# A nanobody against an HTH araC/xylS-type domain, step by step

The target is the HTH araC/xylS-type domain-containing protein from Enterobacteriaceae, and the binder is a nanobody. Residues are numbered sequentially along each chain shown.

Target sequence: MHVITATALVKELIAGLFCDDYSKPSQRKMALLLLEILSEAPPLAAELPMPHDERLACAARELLVNHRWEASLSDLAYIATMSERTFSRLFIKDTGFSFRTWKQRARICASLDLLANGISIKQVAYQLGFSCPAAFTAAFRAILDSTPRDFLP

Starting nanobody: QVQLQESGGGTVQPGGSLKLSCSAAPETKYPIEMTGWFRQAPGQEREFVAGIDLFDGKTYYADSVKGRFTISRDNAMNAVYLQMNSVKAEDTAVYYCAADPSYLDIRDEKDYDYWGQGTQVTVSS

The structures and the changes in binding described here are the output of computational models; none of them has been measured.

## Step 1: S102R

Is S102R, in CDR3, tolerated without loss of affinity?

Result: No, a large loss of affinity is predicted. In the starting design, S102 hydrogen-bonds to the target's S88 and R89, which sit on a helix. With arginine there, the model no longer settles on a reliable placement, so the new side chain's contacts can't be read. A likely reason is charge: R102 brings a positive group to a spot already occupied by the target's positive R89. The starting design remains the template.

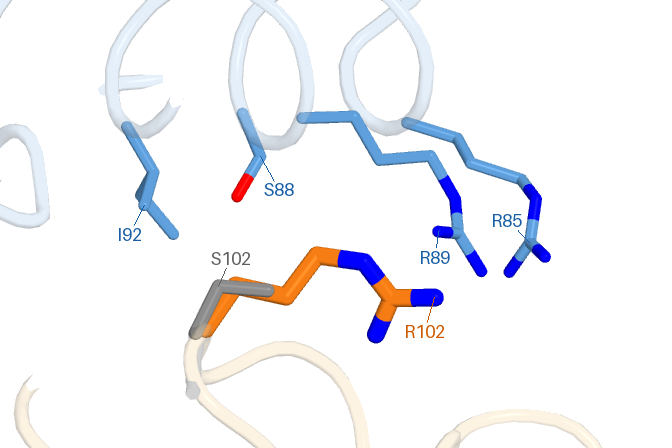
Close-up of S102R, with the old side chain in gray, the new one in orange and target residues R85, S88, R89 and I92 in blue. In every panel, a dashed line is a polar contact in that particular model; the text follows the consensus of the predictions, so the two can differ.

## Step 2: S102T

Does S102T reduce the binder's affinity for the target?

Result: No, affinity is predicted to increase. Threonine keeps serine's hydroxyl and adds a methyl group. T102 still hydrogen-bonds to the target's R89, while its contact with S88 changes from a hydrogen bond to simple packing. It also reaches I92, which S102 did not. The added methyl probably helps by giving the oily I92 something nonpolar to meet. S102T is carried forward into the template.

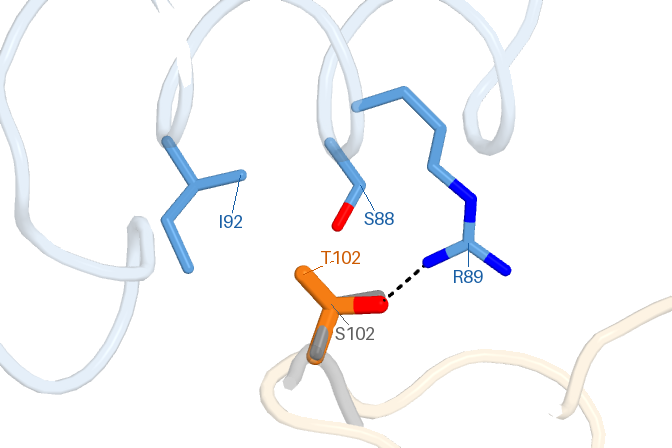
Close-up of S102T beside target residues S88, R89 and I92.

## Step 3: Y30V

Does Y30V, in CDR1, make the binder–target association less stable?

Result: Yes, the association is predicted to become less stable. Y30 lies against the target's I92, on the helix, and G96, in the loop that follows. Valine is nonpolar too, but it keeps only a marginal contact with I92 and loses G96. The simplest inference is size: valine is too small to cover the surface that the tyrosine ring covers. The template keeps Y30.

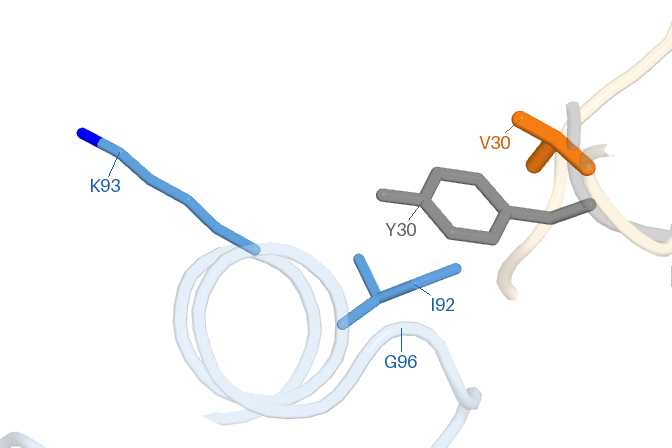
Close-up of Y30V beside target residues I92, K93 and G96.

## Step 4: F55D

Is F55D, in CDR2, tolerated without loss of affinity?

Result: No, the model expects a large drop in affinity. F55 rests on the target's R100 and Q104, neighbors on another helix. An aspartate facing an arginine might sound attractive, yet the model finds no dependable placement for this variant. It seems that negative charge alone can't stand in for the broad, nonpolar phenylalanine ring here. F55 stays in the template.

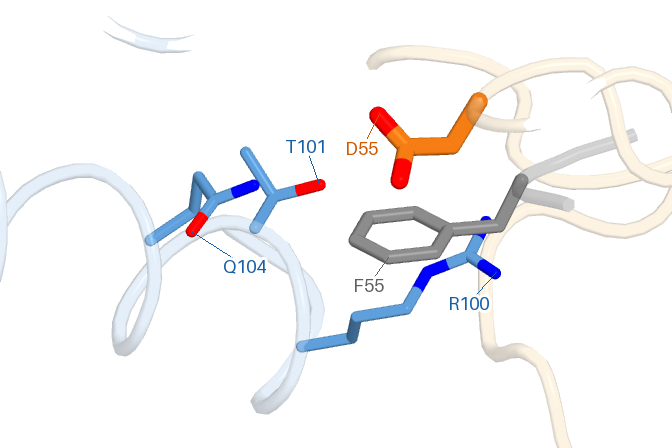
Close-up of F55D beside target residues R100, T101 and Q104.

## Step 5: T28L + L104V

Do T28L, in CDR1, and L104V, in CDR3, together reduce the binder's affinity for the target?

Result: No, affinity is predicted to rise. The contacts don't explain why. Residue 28 has no steady contact with the target before or after the change. At position 104, leucine touches the target's E84, R85 and S88, whereas the smaller valine keeps only E84. The pair therefore improves the prediction while making less visible contact, and the two substitutions were not tested apart, so neither can be given the credit. Both are carried forward into the template.

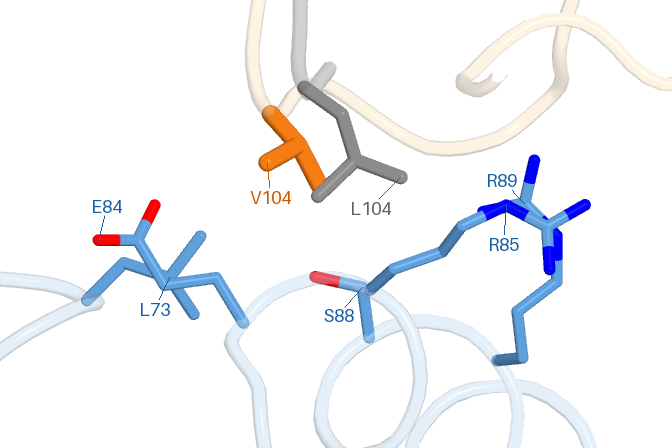
Close-up of L104V beside target residues L73, E84, R85, S88 and R89.

## Step 6: K110H

Does K110H, in CDR3, make the association less stable?

Result: No, predicted stability is about the same. K110 hydrogen-bonds to the target's R85 through its backbone, and H110 does likewise. Because the backbone makes this contact, swapping the side chain probably leaves the main interaction at this position intact. With no predicted gain, the substitution is not adopted and K110 stays.

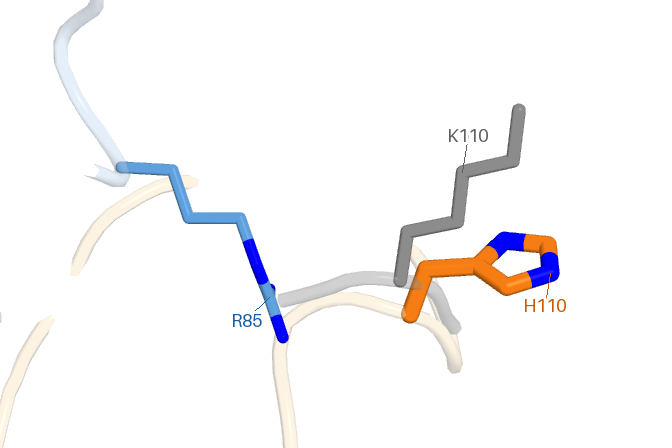
Close-up of K110H beside target residue R85.

## Step 7: F55Y + P101L

Is the pair F55Y, in CDR2, and P101L, in CDR3, tolerated without loss of affinity?

Result: No, affinity is predicted to fall sharply. Y55 looks sound by itself: it still rests on the target's R100 and gains a hydrogen bond to Q104. The trouble is more visible in CDR3. P101 sits firmly against the target's I92, but L101 touches I92 and S98 only lightly, and neighboring T102 loses I92 as well. Weaker nonpolar contact around I92 may be what costs the design, though the pair can't show which substitution is responsible. Neither is kept.

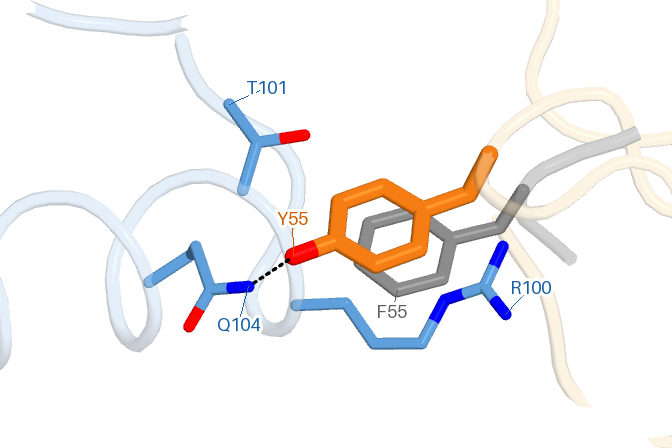
Close-up of F55Y beside target residues R100, T101 and Q104.

## Step 8: T102N

Does T102N reduce the binder's affinity for the target?

Result: Yes, a decrease in affinity is predicted. T102 in the current template lies against the target's S88 and I92. Asparagine keeps S88 but loses I92, plausibly because its polar amide is a poor match for an oily side chain. The effects spread, too: the binder's D100 loses its salt bridge with the target's R89, and V104 loses its contact with E84. T102 stays.

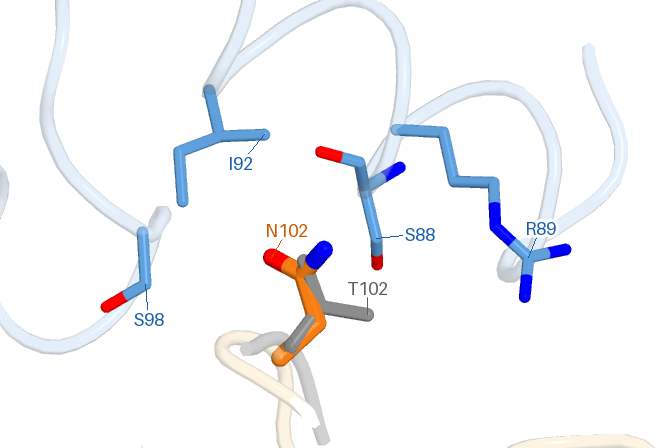
Close-up of T102N beside target residues S88, R89, I92 and S98.

## Step 9: T102H + Y103W

Do T102H and Y103W, adjacent in CDR3, make the association less stable?

Result: Yes, much less stable, according to the prediction. H102 contacts the target's S88 and R89 but gives up I92. W103 still rests on R100, as Y103 did, so the aromatic contact there survives. Elsewhere, D100 loses its salt bridge with R89. The bulkier histidine may be crowding a spot that suits threonine, but the substitutions came together and their effects can't be separated. The template is unchanged.

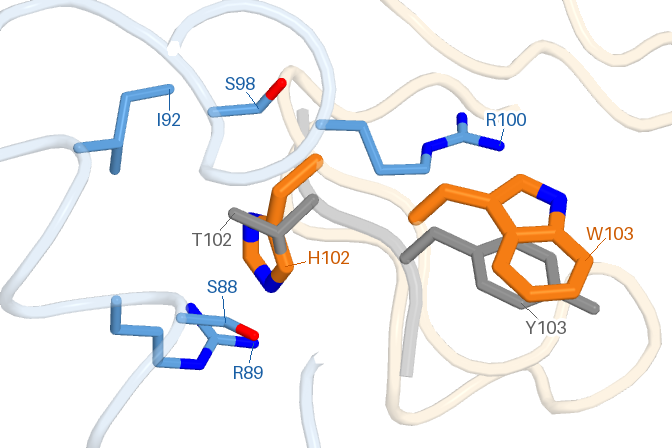
Close-up of T102H and Y103W beside target residues S88, R89, I92, S98 and R100.

## Step 10: Y30N

Is Y30N, in CDR1, tolerated without loss of affinity?

Result: No, some affinity is predicted to be lost. This one is instructive because the contacts look respectable: N30 still touches the target's I92, and its side chain hydrogen-bonds to the backbone of G96. Even so, the prediction favors tyrosine. The likely inference is that one polar contact doesn't repay the loss of a large aromatic surface. Y30 stays.

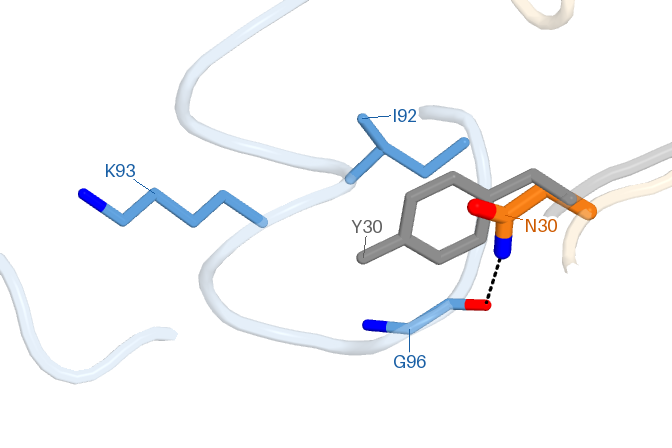
Close-up of Y30N beside target residues I92, K93 and G96.

## Step 11: F55L + T102A

Does combining F55L, in CDR2, with T102A, in CDR3, reduce the binder's affinity for the target?

Result: Yes, affinity is expected to decrease. L55 still rests on the target's R100. A102 is left with only faint contact with S88 and S98, and I92 is lost. Contacts from the binder's E33 to S98 and from V104 to E84 disappear as well. Alanine's short side chain probably can't reach what threonine reaches, but how much F55L contributes remains unknown. Neither substitution is adopted.

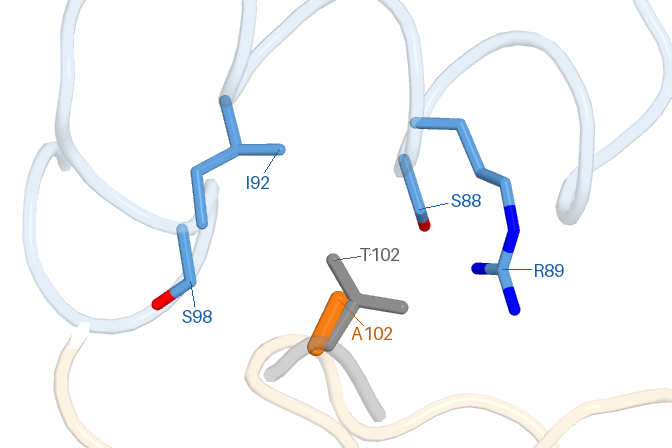
Close-up of T102A beside target residues S88, R89, I92 and S98.

## Step 12: V104N + K110W

Do V104N and K110W, both in CDR3, make the association less stable?

Result: Yes, the predicted loss of stability is large. In the template, V104 contacts the target's E84 and K110 hydrogen-bonds to R85 through its backbone. The model gives no trustworthy placement for the double variant, so there are no new contacts to interpret. Swapping nonpolar valine for polar asparagine could hurt, as could tryptophan's bulk, and nothing here tells the two apart. V104 and K110 both stay.

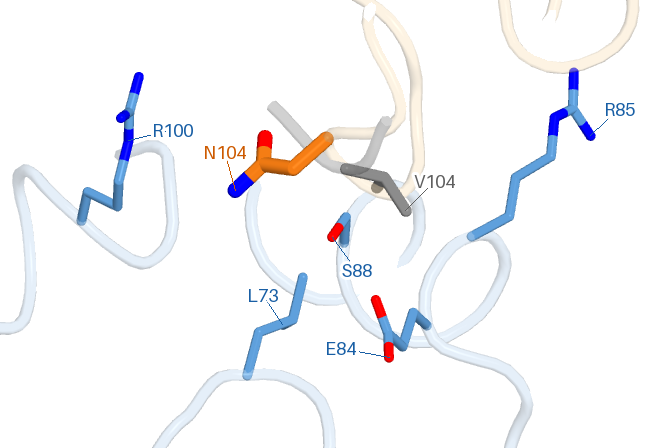
Close-up of V104N, laid onto the earlier design's pose, beside target residues L73, E84, R85, S88 and R100.

## Step 13: Y112E

Is Y112E, in CDR3, tolerated without loss of affinity?

Result: No, a large loss is predicted. Y112 makes only slight contact with the target's R89, and a glutamate near an arginine might be expected to help. Instead, the model loses confidence in how the binder sits. The contacts don't account for so large an effect; Y112 may matter more for the shape of CDR3 than for touching the target. It stays in the template.

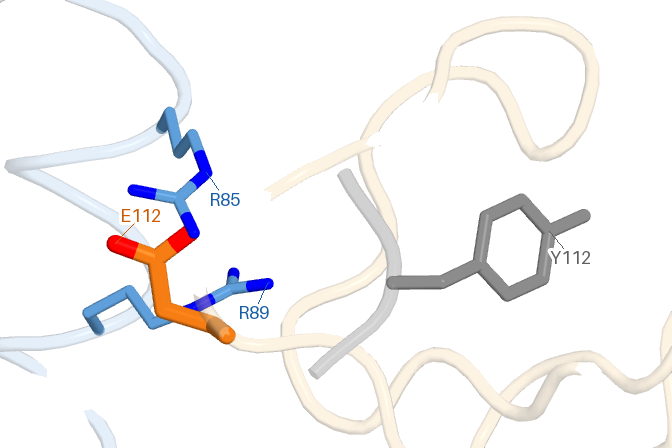
Close-up of Y112E, laid onto the earlier design's pose, beside target residues R85 and R89.

## Step 14: D108N

Does D108N, in CDR3, reduce the binder's affinity for the target?

Result: No, affinity is predicted to improve. Neither D108 nor N108 has a steady contact with the target, and the one listed change elsewhere is a loss, of E33's packing against the target's S98. The substitution removes a negative charge while keeping a similar size, but the contacts offer no explanation for the gain. D108N is carried forward into the template.

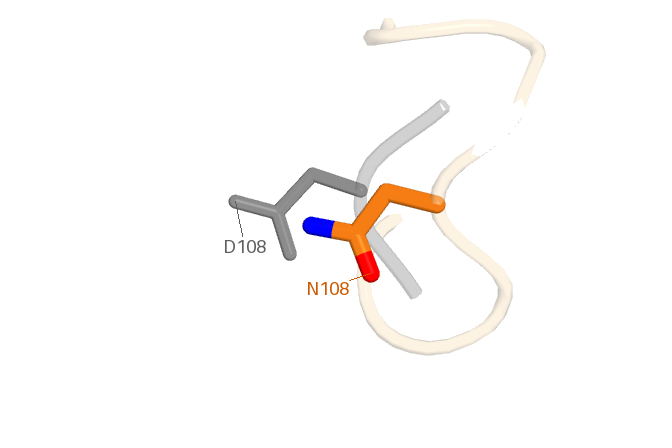
Close-up of D108N, with no target residue close enough to be drawn.

## Step 15: Y30V, on the updated template

Does Y30V make the association less stable now that the surrounding design has changed?

Result: Yes, and by a large margin in the prediction. V30 now has no steady contact with the target, losing both I92 and G96. The binder's T102 shifts too, giving up I92 and touching R89 instead. As before, valine is probably too small to fill tyrosine's place. Y30 stays.

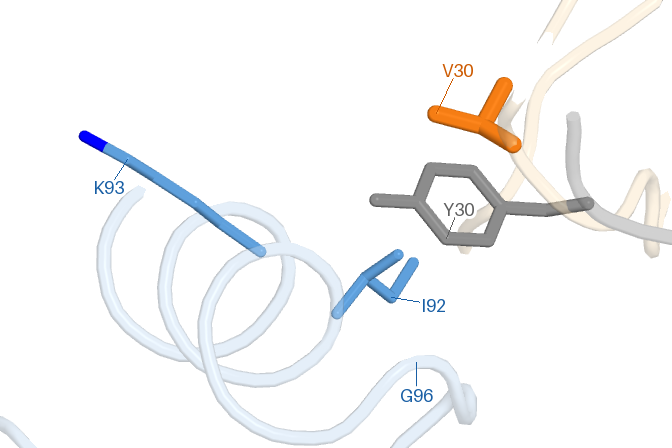
Close-up of Y30V in the updated template beside target residues I92, K93 and G96.

## Step 16: F55Q

Is F55Q, in CDR2, tolerated without loss of affinity?

Result: No, affinity is predicted to drop. Q55 hydrogen-bonds to the target's R100 and still lies against it, but contact with Q104 goes. The new hydrogen bond apparently doesn't make up for the missing aromatic ring. F55 stays.

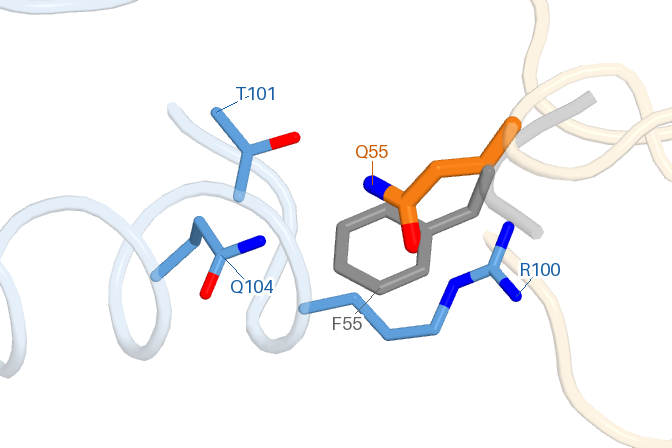
Close-up of F55Q beside target residues R100, T101 and Q104.

## Step 17: Y30A + D56G

Do Y30A, in CDR1, and D56G, in CDR2, together reduce the binder's affinity for the target?

Result: Yes, a steep decrease is predicted. A30 has no steady target contact, and T102 again loses I92. D56 had only a glancing contact with R100, which G56 lacks. E33 regains contact with S98, evidently without compensating. Losing the tyrosine ring is the likelier main cause, though the pairing leaves some doubt. The template keeps Y30 and D56.

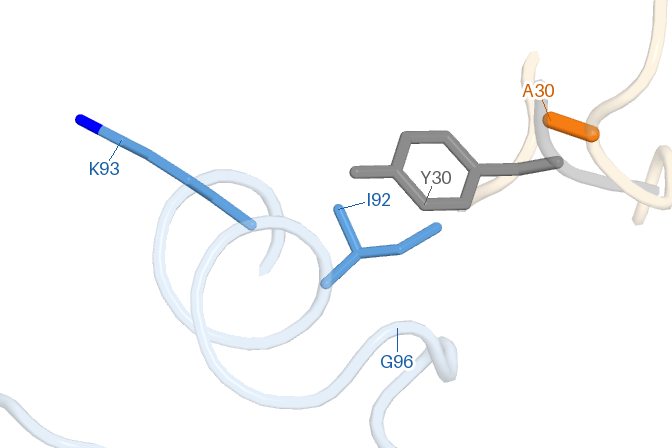
Close-up of Y30A beside target residues I92, K93 and G96.

## Step 18: Y30T

Does Y30T make the association less stable?

Result: Yes, the model predicts a much less stable association. T30 makes no steady contact with the target, and T102 loses I92 once more. Threonine is probably too small here, and its hydroxyl finds no partner on the target. Y30 stays.

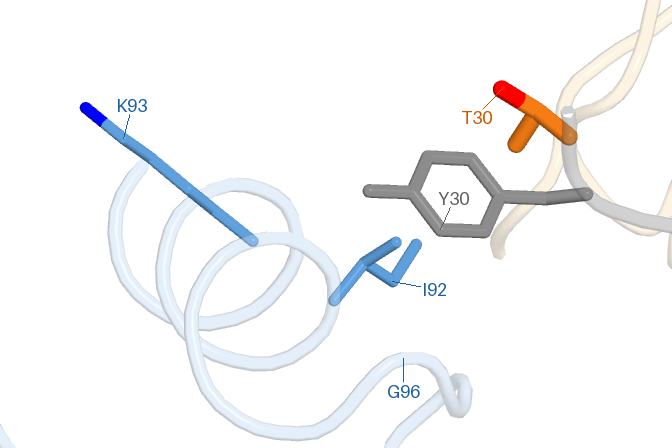
Close-up of Y30T beside target residues I92, K93 and G96.

## The final design

The best design is the template from step 14, carrying S102T, T28L, L104V and D108N. Its predicted affinity is far better than the starting design's, and the model is moderately confident in its interface.

Final nanobody: QVQLQESGGGTVQPGGSLKLSCSAAPELKYPIEMTGWFRQAPGQEREFVAGIDLFDGKTYYADSVKGRFTISRDNAMNAVYLQMNSVKAEDTAVYYCAADPTYVDIRNEKDYDYWGQGTQVTVSS

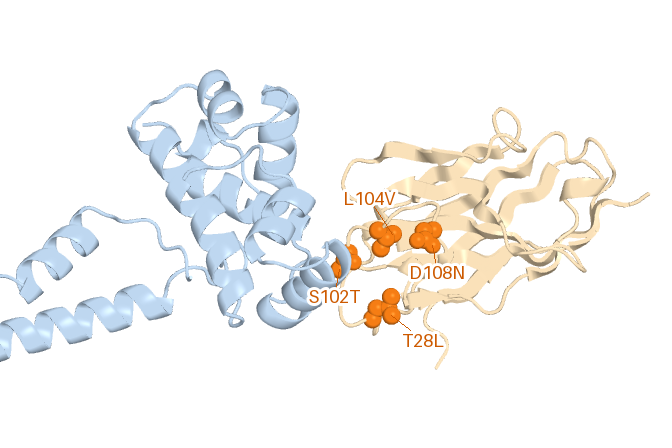
The whole final complex, with the target in pale blue, the binder in pale orange and the side chains that differ from the start as orange spheres.

## What this target wants from a binder

The predictions favor a large aromatic side chain at position 30, lying against the target's I92 and G96. Valine, asparagine and threonine all fare worse there, as does alanine in a pair. Position 55 favors phenylalanine against R100 and Q104: aspartate and glutamine are predicted to weaken binding, while tyrosine and leucine were tried only in losing pairs.

Position 102 favors something small, with both a hydroxyl and a methyl group. Threonine meets S88 and I92, whereas serine, asparagine and arginine do worse, and alanine and histidine appear only in losing pairs. P101 also rests on I92 and is best left alone, though its one replacement was part of a pair.

The target's arginines suit acidic partners: in the final model E33 and D53 pair with R100, D111 with R85 and D113 with R89. These acids were never varied, so their importance is inferred from the contacts. Acid isn't welcome everywhere near an arginine, as F55D and Y112E show, and adding positive charge at position 102 is predicted to be costly.

Finally, some predicted gains come from positions with little or no target contact, such as D108N and the T28L + L104V pair. They are worth testing, but the contacts don't explain them, so they make weaker general rules.